Researcher: The target is a bacterial polymer-forming cytoskeletal protein: MKKPKDEINAFLGKDTEFEGKFSFTGAVRIDGKLSGEIFSNGTLIVGESAIIKSQIHVAEMIISGEVHGDIFAEKKIEITVPGKLFGNIQTPKLVLEEGVIFEGNCKMKDLKEEKKKDPDLSPKKTEGLSILK

The starting binder is this nanobody, with both chains numbered sequentially: EVQLVESGGGVVQPGGSLRLSCAASGSISNIRFMAWYRQAPGKQRELVALIFSSGSTFSADSVKGRFTISRVNAKDTVYLQMNSLRPEDTALYYCYMVSLPGGPFDDYWGQGTLVTVSS

Modelled complex:
């Protein structure tokens, strides 16, 4: 029986090429070429043969291939040999294996450490237009 | 200093609708994406919806089909249309924008607008 949360939900194989908008949950591994935009609340795994040219917003990203673009990762970016990253990143946690290539800017910010404001749940009438008849 | 100003929150019944809006008080150079986050009492802040500078949109599974993010072209304004609201959508909703002005990313948070869904 497979555990649903940690399964690879999709695999884009070597020698494939895609252009478009991609969204997913869980984990996805890419070994081919992909361009466009990538969005997920899960993990993007970029295999050694992959070439990615995208704007990327994910929770976690593991890079063993070649990535060009801007990456926002809410939890972590990890680059493992022979990974190459060209672009700008924002992530609270960056792990680089010895021998990888990173060229660009990094902003390390932990969204969990921002001062939290307790929501005010007191009822108030809405002045907006989105009231059901 | 540029500030994000949310509006449109309030109290609605289950099944109701609200439209949130967020505008920047000044110009933000080279916006890469705009997003809405929410935080319910006792929970961590979570991404609700995101729109890339290209116009591509994405939303969390919990709101997919019910919430739609959109933007006004050439303006630093983003909307969240919230339909079929449920009590679990009750939260403080934050506007978030990320820009790339020539160095590392800059980001901007709004102060939040409260949405309460109760009978």
């Amino acid at each position: 029986m497979k555990k649903p949360k940690d399964e690879i939900n999709a695999f884009l194989g070597k020698d494939t090429e895609f252009e478009g908008k991609f969204s997913f949950t869980g984990a996805v591994r890419i070994d081919g070429k992909l361009s466009g935009e990538i969005f997920s609340n899960g993990t993007l795994i970029v295999g050694e043969s992959a070439i990615i040219k995208s704007q990327i917003h994910v929770a976690e990203m593991i890079i063993s291939g070649e990535v060009h673009g801007d990456i926002f990762a809410e939890k972590k970016i990890e680059i493992t040999v022979p990974g190459k990253l060209f672009g700008n990143i924002q992530t609270p946690k960056l792990v680089l294996e010895e021998g990888v290539i990173f060229e660009g800017n990094c902003k390390m910010k932990d969204l969990k450490e921002e001062k939290k404001k307790d929501p005010d749940l007191s009822p108030k009438k809405t002045e907006g237009l989105s009231i059901l008849k | 200093e540029v500030q994000l100003v949310e509006s449109g929150g309030g109290v609605v019944q289950p099944g109701g609708s609200l439209r949130l809006s967020c505008a920047a008080s000044g110009s933000i150079s080279n916006i890469r994406f705009m997003a809405w986050y929410r935080q319910a009492p006792g929970k961590q802040r979570e991404l609700v919806a995101l729109i890339f500078s290209s116009g591509s949109t994405f939303s969390a599974d919990s709101v997919k089909g019910r919430f739609t993010i959109s933007r006004v072209n050439a303006k630093d304004t983003v909307y969240l249309q919230m339909n079929s609201l449920r009590p679990e959508d009750t939260a403080l909703y934050y506007c978030y924008m990320v820009s790339l002005p020539g160095g590392p990313f800059d980001d901007y948070w709004g102060q939040g607008t409260l949405v309460t869904v109760s009978s």

Modeller: All structures and effects of changes here are computed predictions, not measurements.

Researcher: What does F33→L + S53→G + P104→A do for the binder?

Modeller: Predicted affinity rises sharply, making this candidate the incumbent, the design to build on. In CDR1, L33 keeps target F72 but leaves H57. G53 now grazes target Q55, and A104 still meets target N105. The pose shifts, adding contacts that include binder F52 against target I56 and a backbone hydrogen bond between binder S54 and target Q55. Smaller residues may let CDR2 settle closer, though no single change can be credited.

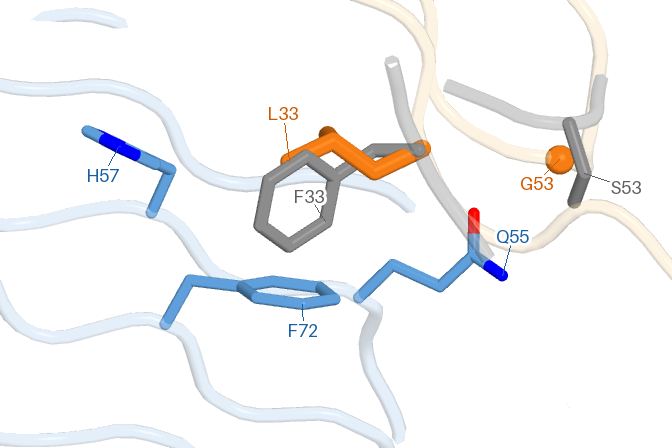
F33→L and S53→G near target Q55, H57 and F72, with old side chains gray, new ones orange and target residues blue. The close-ups each come from a single predicted structure, whose polar contacts are dashed; the description keeps to bonds found in a majority of the models.

Researcher: And L100→F + A104→T + F105→Y, in CDR3?

Modeller: The modelled interaction gets much weaker, with no reliable pose. The incumbent's F105 nestles among target D70, F72, N88, I89 and Q90, and its L100 also meets N88. An added hydroxyl and another ring might crowd that patch.

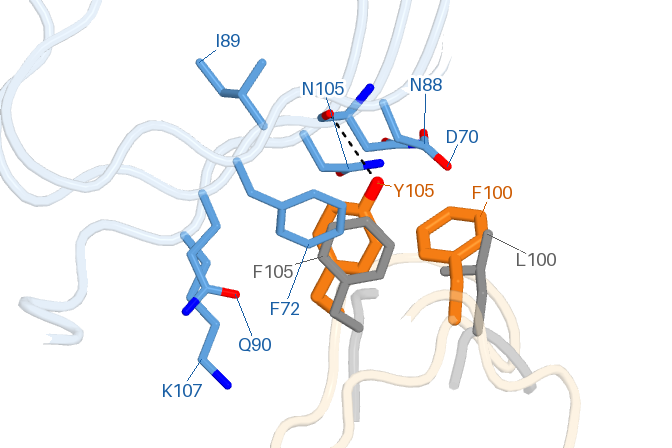
F105→Y and L100→F beside target D70, F72, N88 and Q90.

Researcher: What about Y96→I + L100→V?

Modeller: Predicted affinity falls steeply, and the binder's placement becomes uncertain. Binder Y96 hydrogen-bonds to target Q90 and rests against L111. Isoleucine cannot make that side-chain bond, a plausible cost, although the valine's share is unknown.

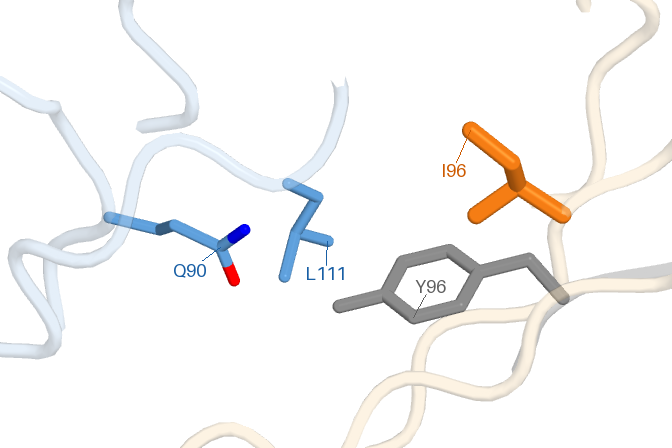
Y96→I with target Q90 and L111.

Researcher: How does L50→I + F52→L fare in CDR2?

Modeller: It is far less likely to bind, by the model, and finds no dependable pose. Binder L50 lies on target F39 and H57, while binder F52 spans target E37, Q55, I56, H57 and F72. Both replacements remain hydrophobic, suggesting that shape matters too.

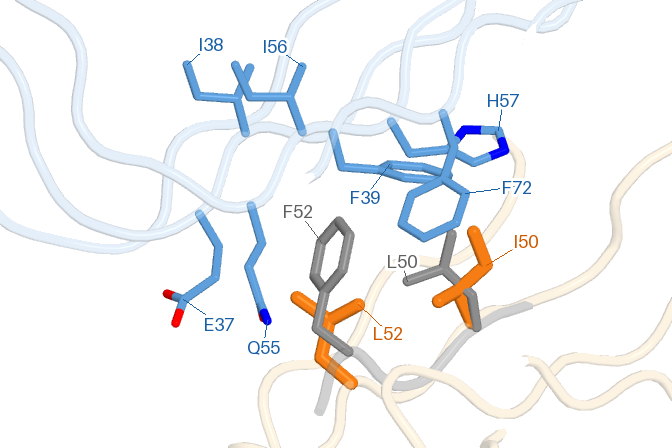
F52→L and L50→I, laid onto the earlier pose, near target F39, H57 and F72.

Researcher: What happens with F52→N + F105→D?

Modeller: Predicted affinity falls a long way, leaving no trustworthy complex. Both rings contacting target F72 give way to small polar groups, and the aspartate may also repel target D70.

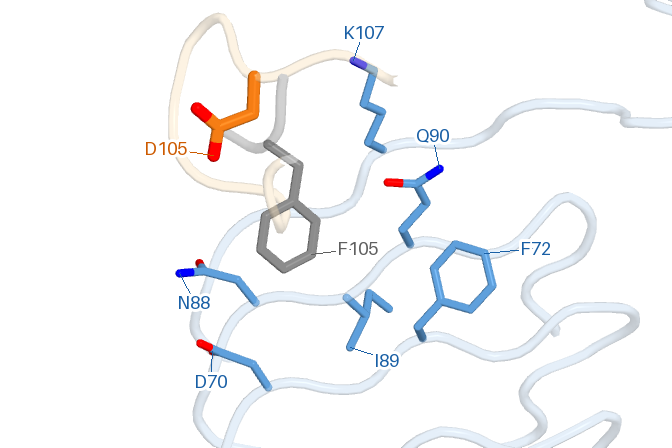
F105→D among target D70, F72 and N88.

Researcher: And L33→K + F52→V + D106→Y?

Modeller: The modelled interaction becomes far weaker, and the pose is unresolved. Lysine brings charge where leucine meets target F72, and valine probably cannot cover the ring's footprint. The incumbent's D106 only brushes target K107.

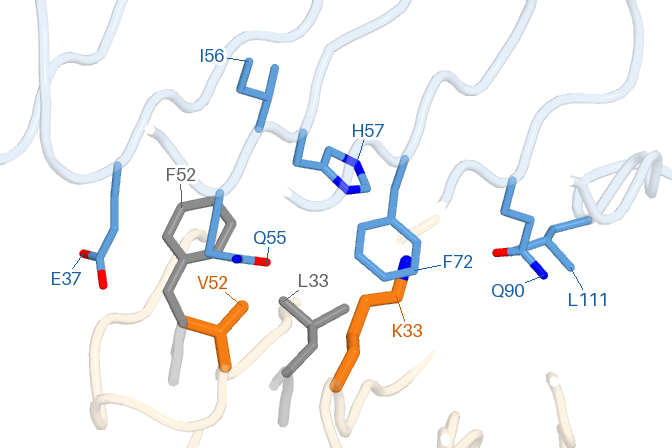
F52→V and L33→K near target Q55, H57 and F72.

Researcher: What comes of L33→M + F52→I?

Modeller: A large fall in predicted affinity, without a credible pose. In the incumbent, both positions touch target F72. No charge is introduced this time, so losing the flat aromatic face is a reasonable suspect, though methionine may contribute.

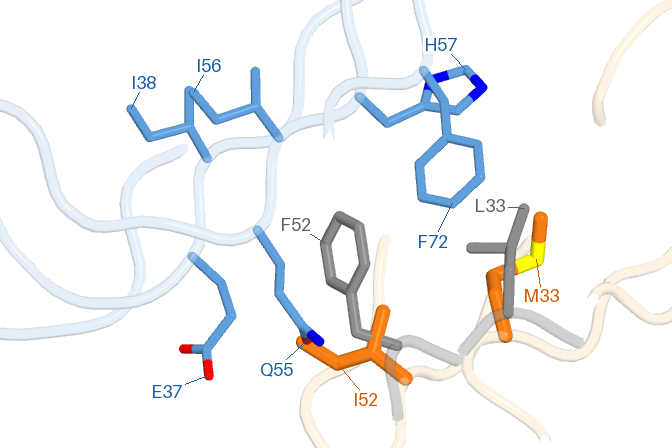
F52→I and L33→M, overlaid on the earlier pose, with target I56, H57 and F72.

Researcher: How about L50→T + D106→Y?

Modeller: By the model, binding is much less likely. T50 keeps target F39 and H57 and adds a hydrogen bond to H57, while Y106 still only skims target K107. But the pose shifts: binder Y37 trades target L111 for E74, and binder S54 loses its hydrogen bonds to target Q55. Those losses may outweigh the new bond.

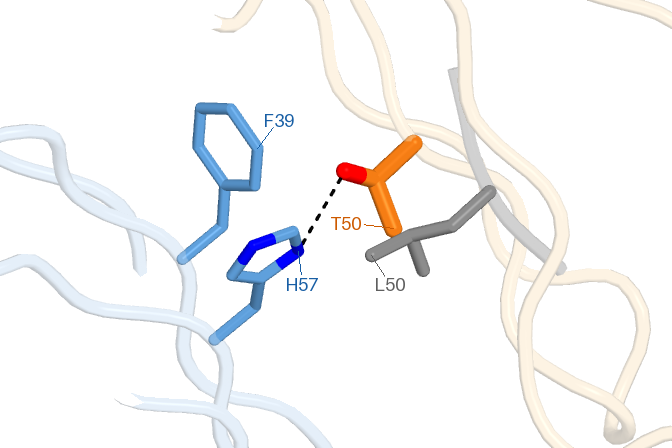
L50→T beside target F39 and H57.

Researcher: What follows from L50→Y + S54→G + D107→L?

Modeller: Predicted affinity falls heavily, and no pose is convincing. Binder D107 forms salt bridges with target K107 and K109, which leucine cannot replace. Glycine removes the hydroxyl facing target E37 and Q55, and tyrosine might crowd target F39.

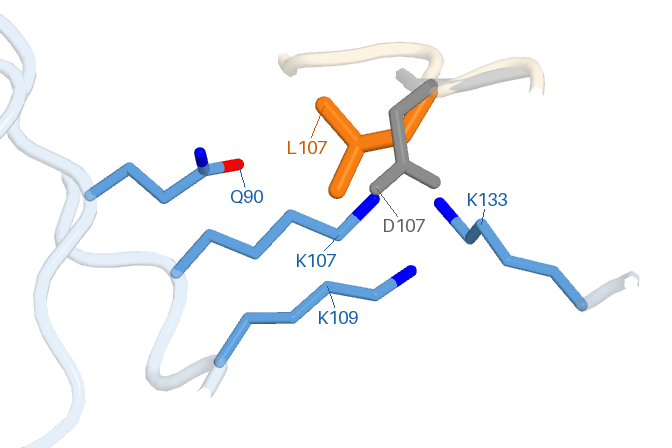
D107→L, placed on the earlier pose, near target K107 and K109.

Researcher: And S29→E + V98→L + A104→P?

Modeller: This gives a much weaker modelled interaction, with uncertain placement. Binder S29 has no lasting target contact, and proline at 104 is compatible with the starting pose. Suspicion therefore leans toward leucine, perhaps too large where V98 meets target F72.

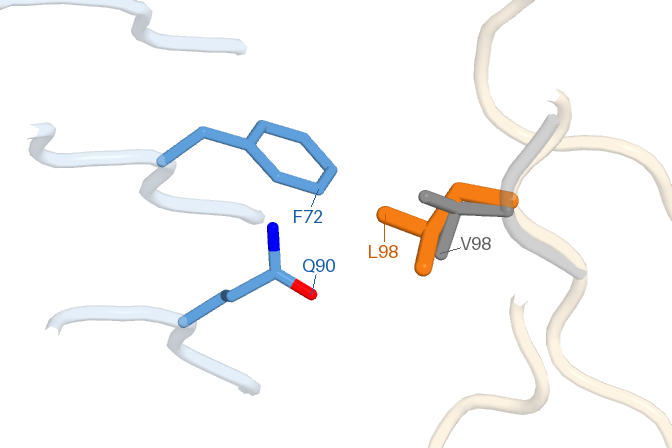
V98→L, set on the earlier pose, with target F72 and Q90.

Researcher: Where does S54→I + Y96→V + F105→L land?

Modeller: This candidate is far less likely to bind, by the model, and cannot be placed reliably. It removes the hydroxyls serving target E37, Q55 and Q90, plus the ring against target I89. Aliphatic side chains probably cannot fill those roles.

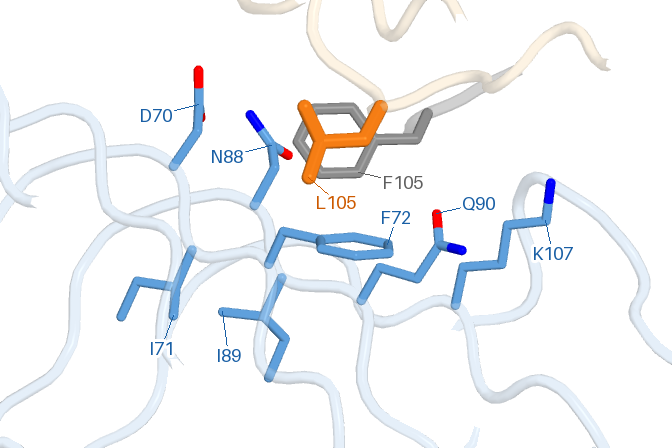
F105→L among target F72, N88, I89 and Q90.

Researcher: What about F52→L + G103→L + F105→P?

Modeller: Predicted affinity falls greatly, and no clear pose emerges. Two broadly contacting rings disappear. Binder G103 makes a backbone hydrogen bond with target N105, and replacing it while adding proline nearby could distort CDR3.

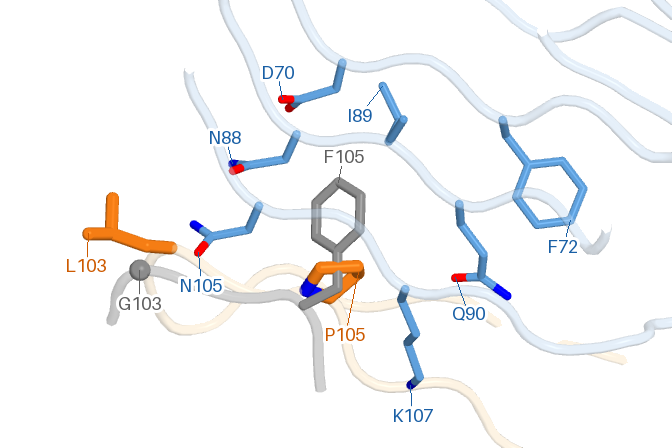
F105→P and G103→L near target F72, N88 and N105.

Researcher: How does L100→A + P101→A fare?

Modeller: The modelled interaction gets stronger, and this becomes the incumbent. A100 only grazes target N88, where leucine rested, and position 101 still has no steady contact. Binder G103 switches its backbone hydrogen bond from target N105 to N88, and binder R32 gains packing against target D70. Less bulk and no proline may let the loop sit better, but the two changes aren't separated.

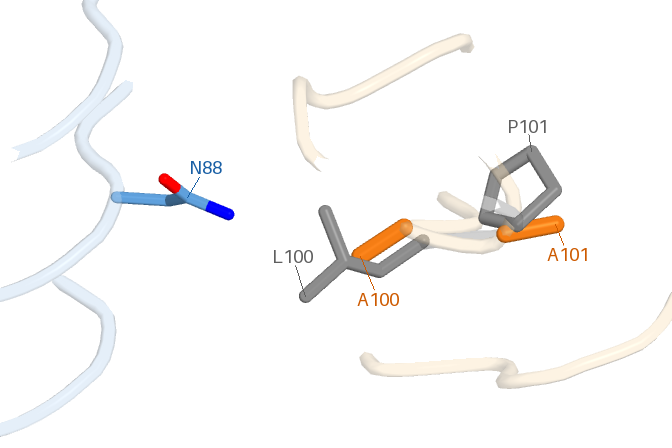
L100→A and P101→A with target N88.

Researcher: And L33→I + F52→Y + T57→I?

Modeller: Against the new incumbent, predicted affinity falls sharply, with the pose in doubt. Tyrosine keeps the ring, but its hydroxyl may fit poorly around target H57, and isoleucine alters the shape facing target F72. Binder T57 bonds to target K21 through the backbone, so its replacement's effect is unclear.

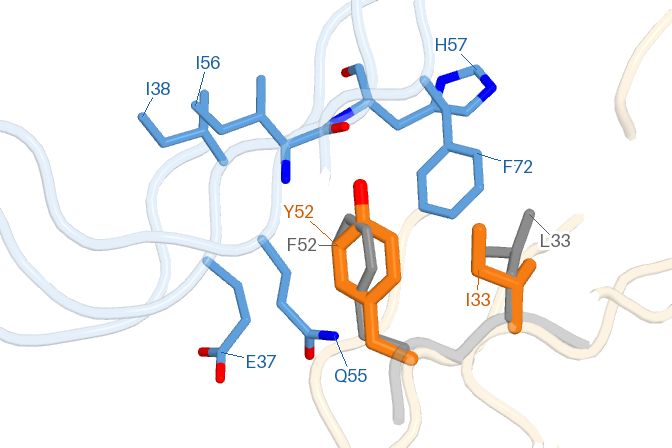
F52→Y and L33→I, laid onto the earlier pose, near target Q55, H57 and F72.

Researcher: What does F58→K + D106→I + D107→K do?

Modeller: Binding becomes much less likely, by the model, with no settled pose. Binder F58 covers target K21, S23, E37 and F39, packing that lysine probably cannot match. Reversing the charge at binder position 107 could also repel target K107 and K109.

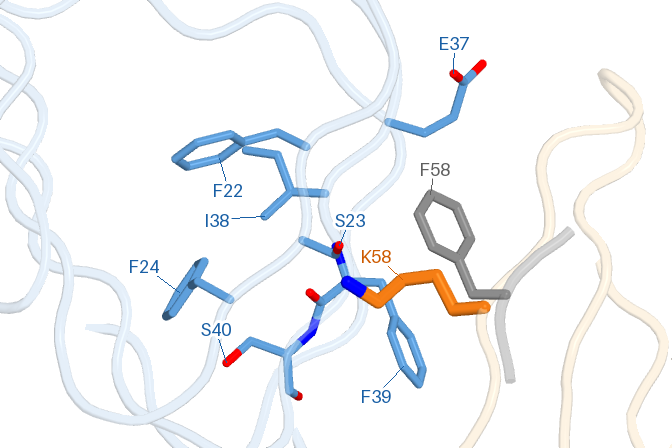
F58→K, overlaid on the earlier pose, beside target S23, E37 and F39.

Researcher: How about L33→F + V98→T?

Modeller: The modelled interaction gets far weaker. F33 regains target H57, but T98 loses valine's contact with target F72, and binder L50 comes off target F39. The larger ring, the polar threonine or both may disturb this hydrophobic cluster.

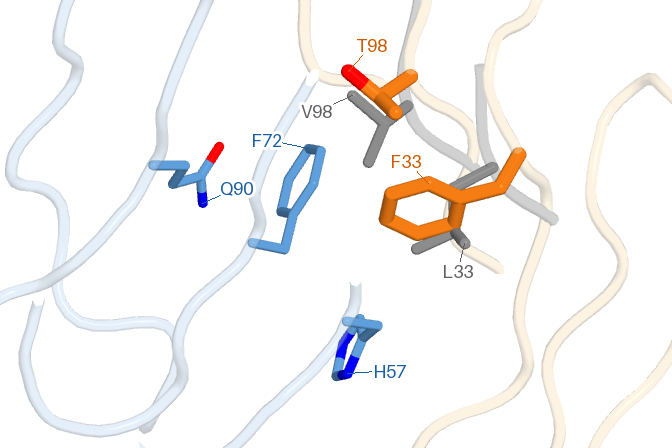
L33→F and V98→T with target H57, F72 and Q90.

Researcher: What happens with S56→K + Y96→W + D106→S?

Modeller: Predicted affinity falls substantially. K56 swaps a hydrogen bond to target E37 for a salt bridge, but leaves target K21. W96 reaches target F72 while giving up Q90 and L111, and S106 stays marginal. Binder F52 loses target H57 and F72, so the new contacts seem to come at the expense of central packing.

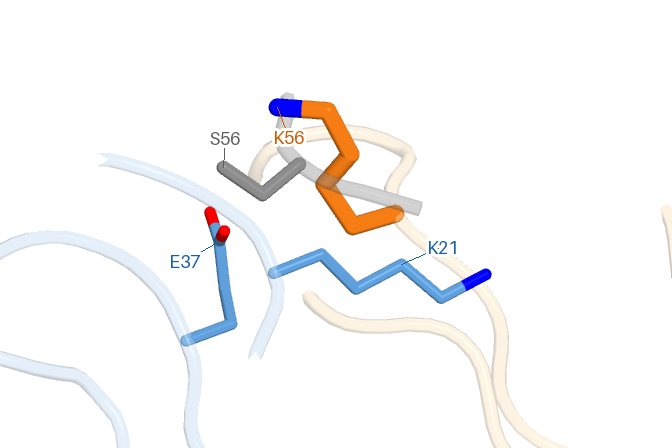
S56→K beside target K21 and E37.

Researcher: And R32→Q + S54→G + D107→R?

Modeller: It is much less likely to bind, by the model, and lacks a reliable pose. Glutamine cannot keep the salt bridge to target D70, glycine drops the hydroxyl near target E37, and arginine probably repels target K107 and K109.

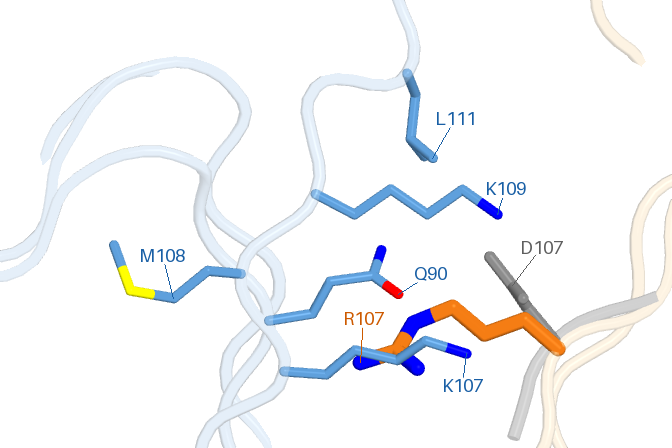
D107→R, placed on the earlier pose, near target K107 and K109.

Researcher: Which design is best overall?

Modeller: The incumbent carrying F33→L + S53→G + L100→A + P101→A + P104→A, with predicted affinity far above the start: EVQLVESGGGVVQPGGSLRLSCAASGSISNIRLMAWYRQAPGKQRELVALIFGSGSTFSADSVKGRFTISRVNAKDTVYLQMNSLRPEDTALYYCYMVSAAGGAFDDYWGQGTLVTVSS

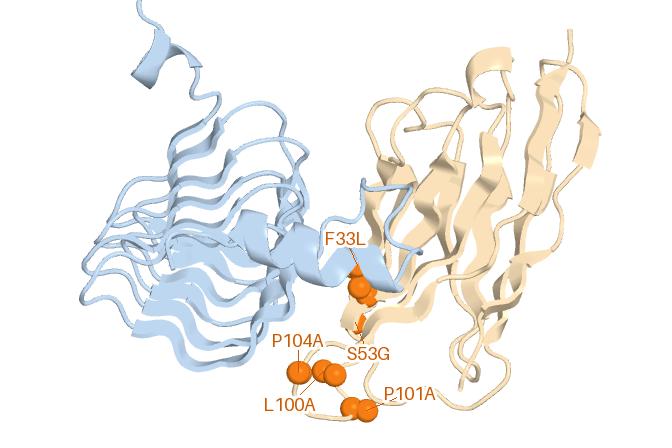
The final complex, with the target pale blue, the binder pale orange and changed side chains as orange spheres.

Researcher: What does this target want from a binder?

Modeller: The predictions favor phenylalanines at binder positions 52 and 105 around target F72, supported by binder L33 and V98, with binder L50 and F58 covering target F39. They favor complementary charges: binder R32 for target D70, and binder D107 for target K107 and K109. Hydroxyls supply hydrogen bonds, from binder S54 and S56 to target E37, and from binder Y96 to target Q90. Small residues are favored at binder positions 53, 100, 101 and 104.

Because changes come in groups, each preference is an inference. Still, the predictions argue against replacing the central rings, removing those charges and hydroxyls, or adding bulk beside target F72.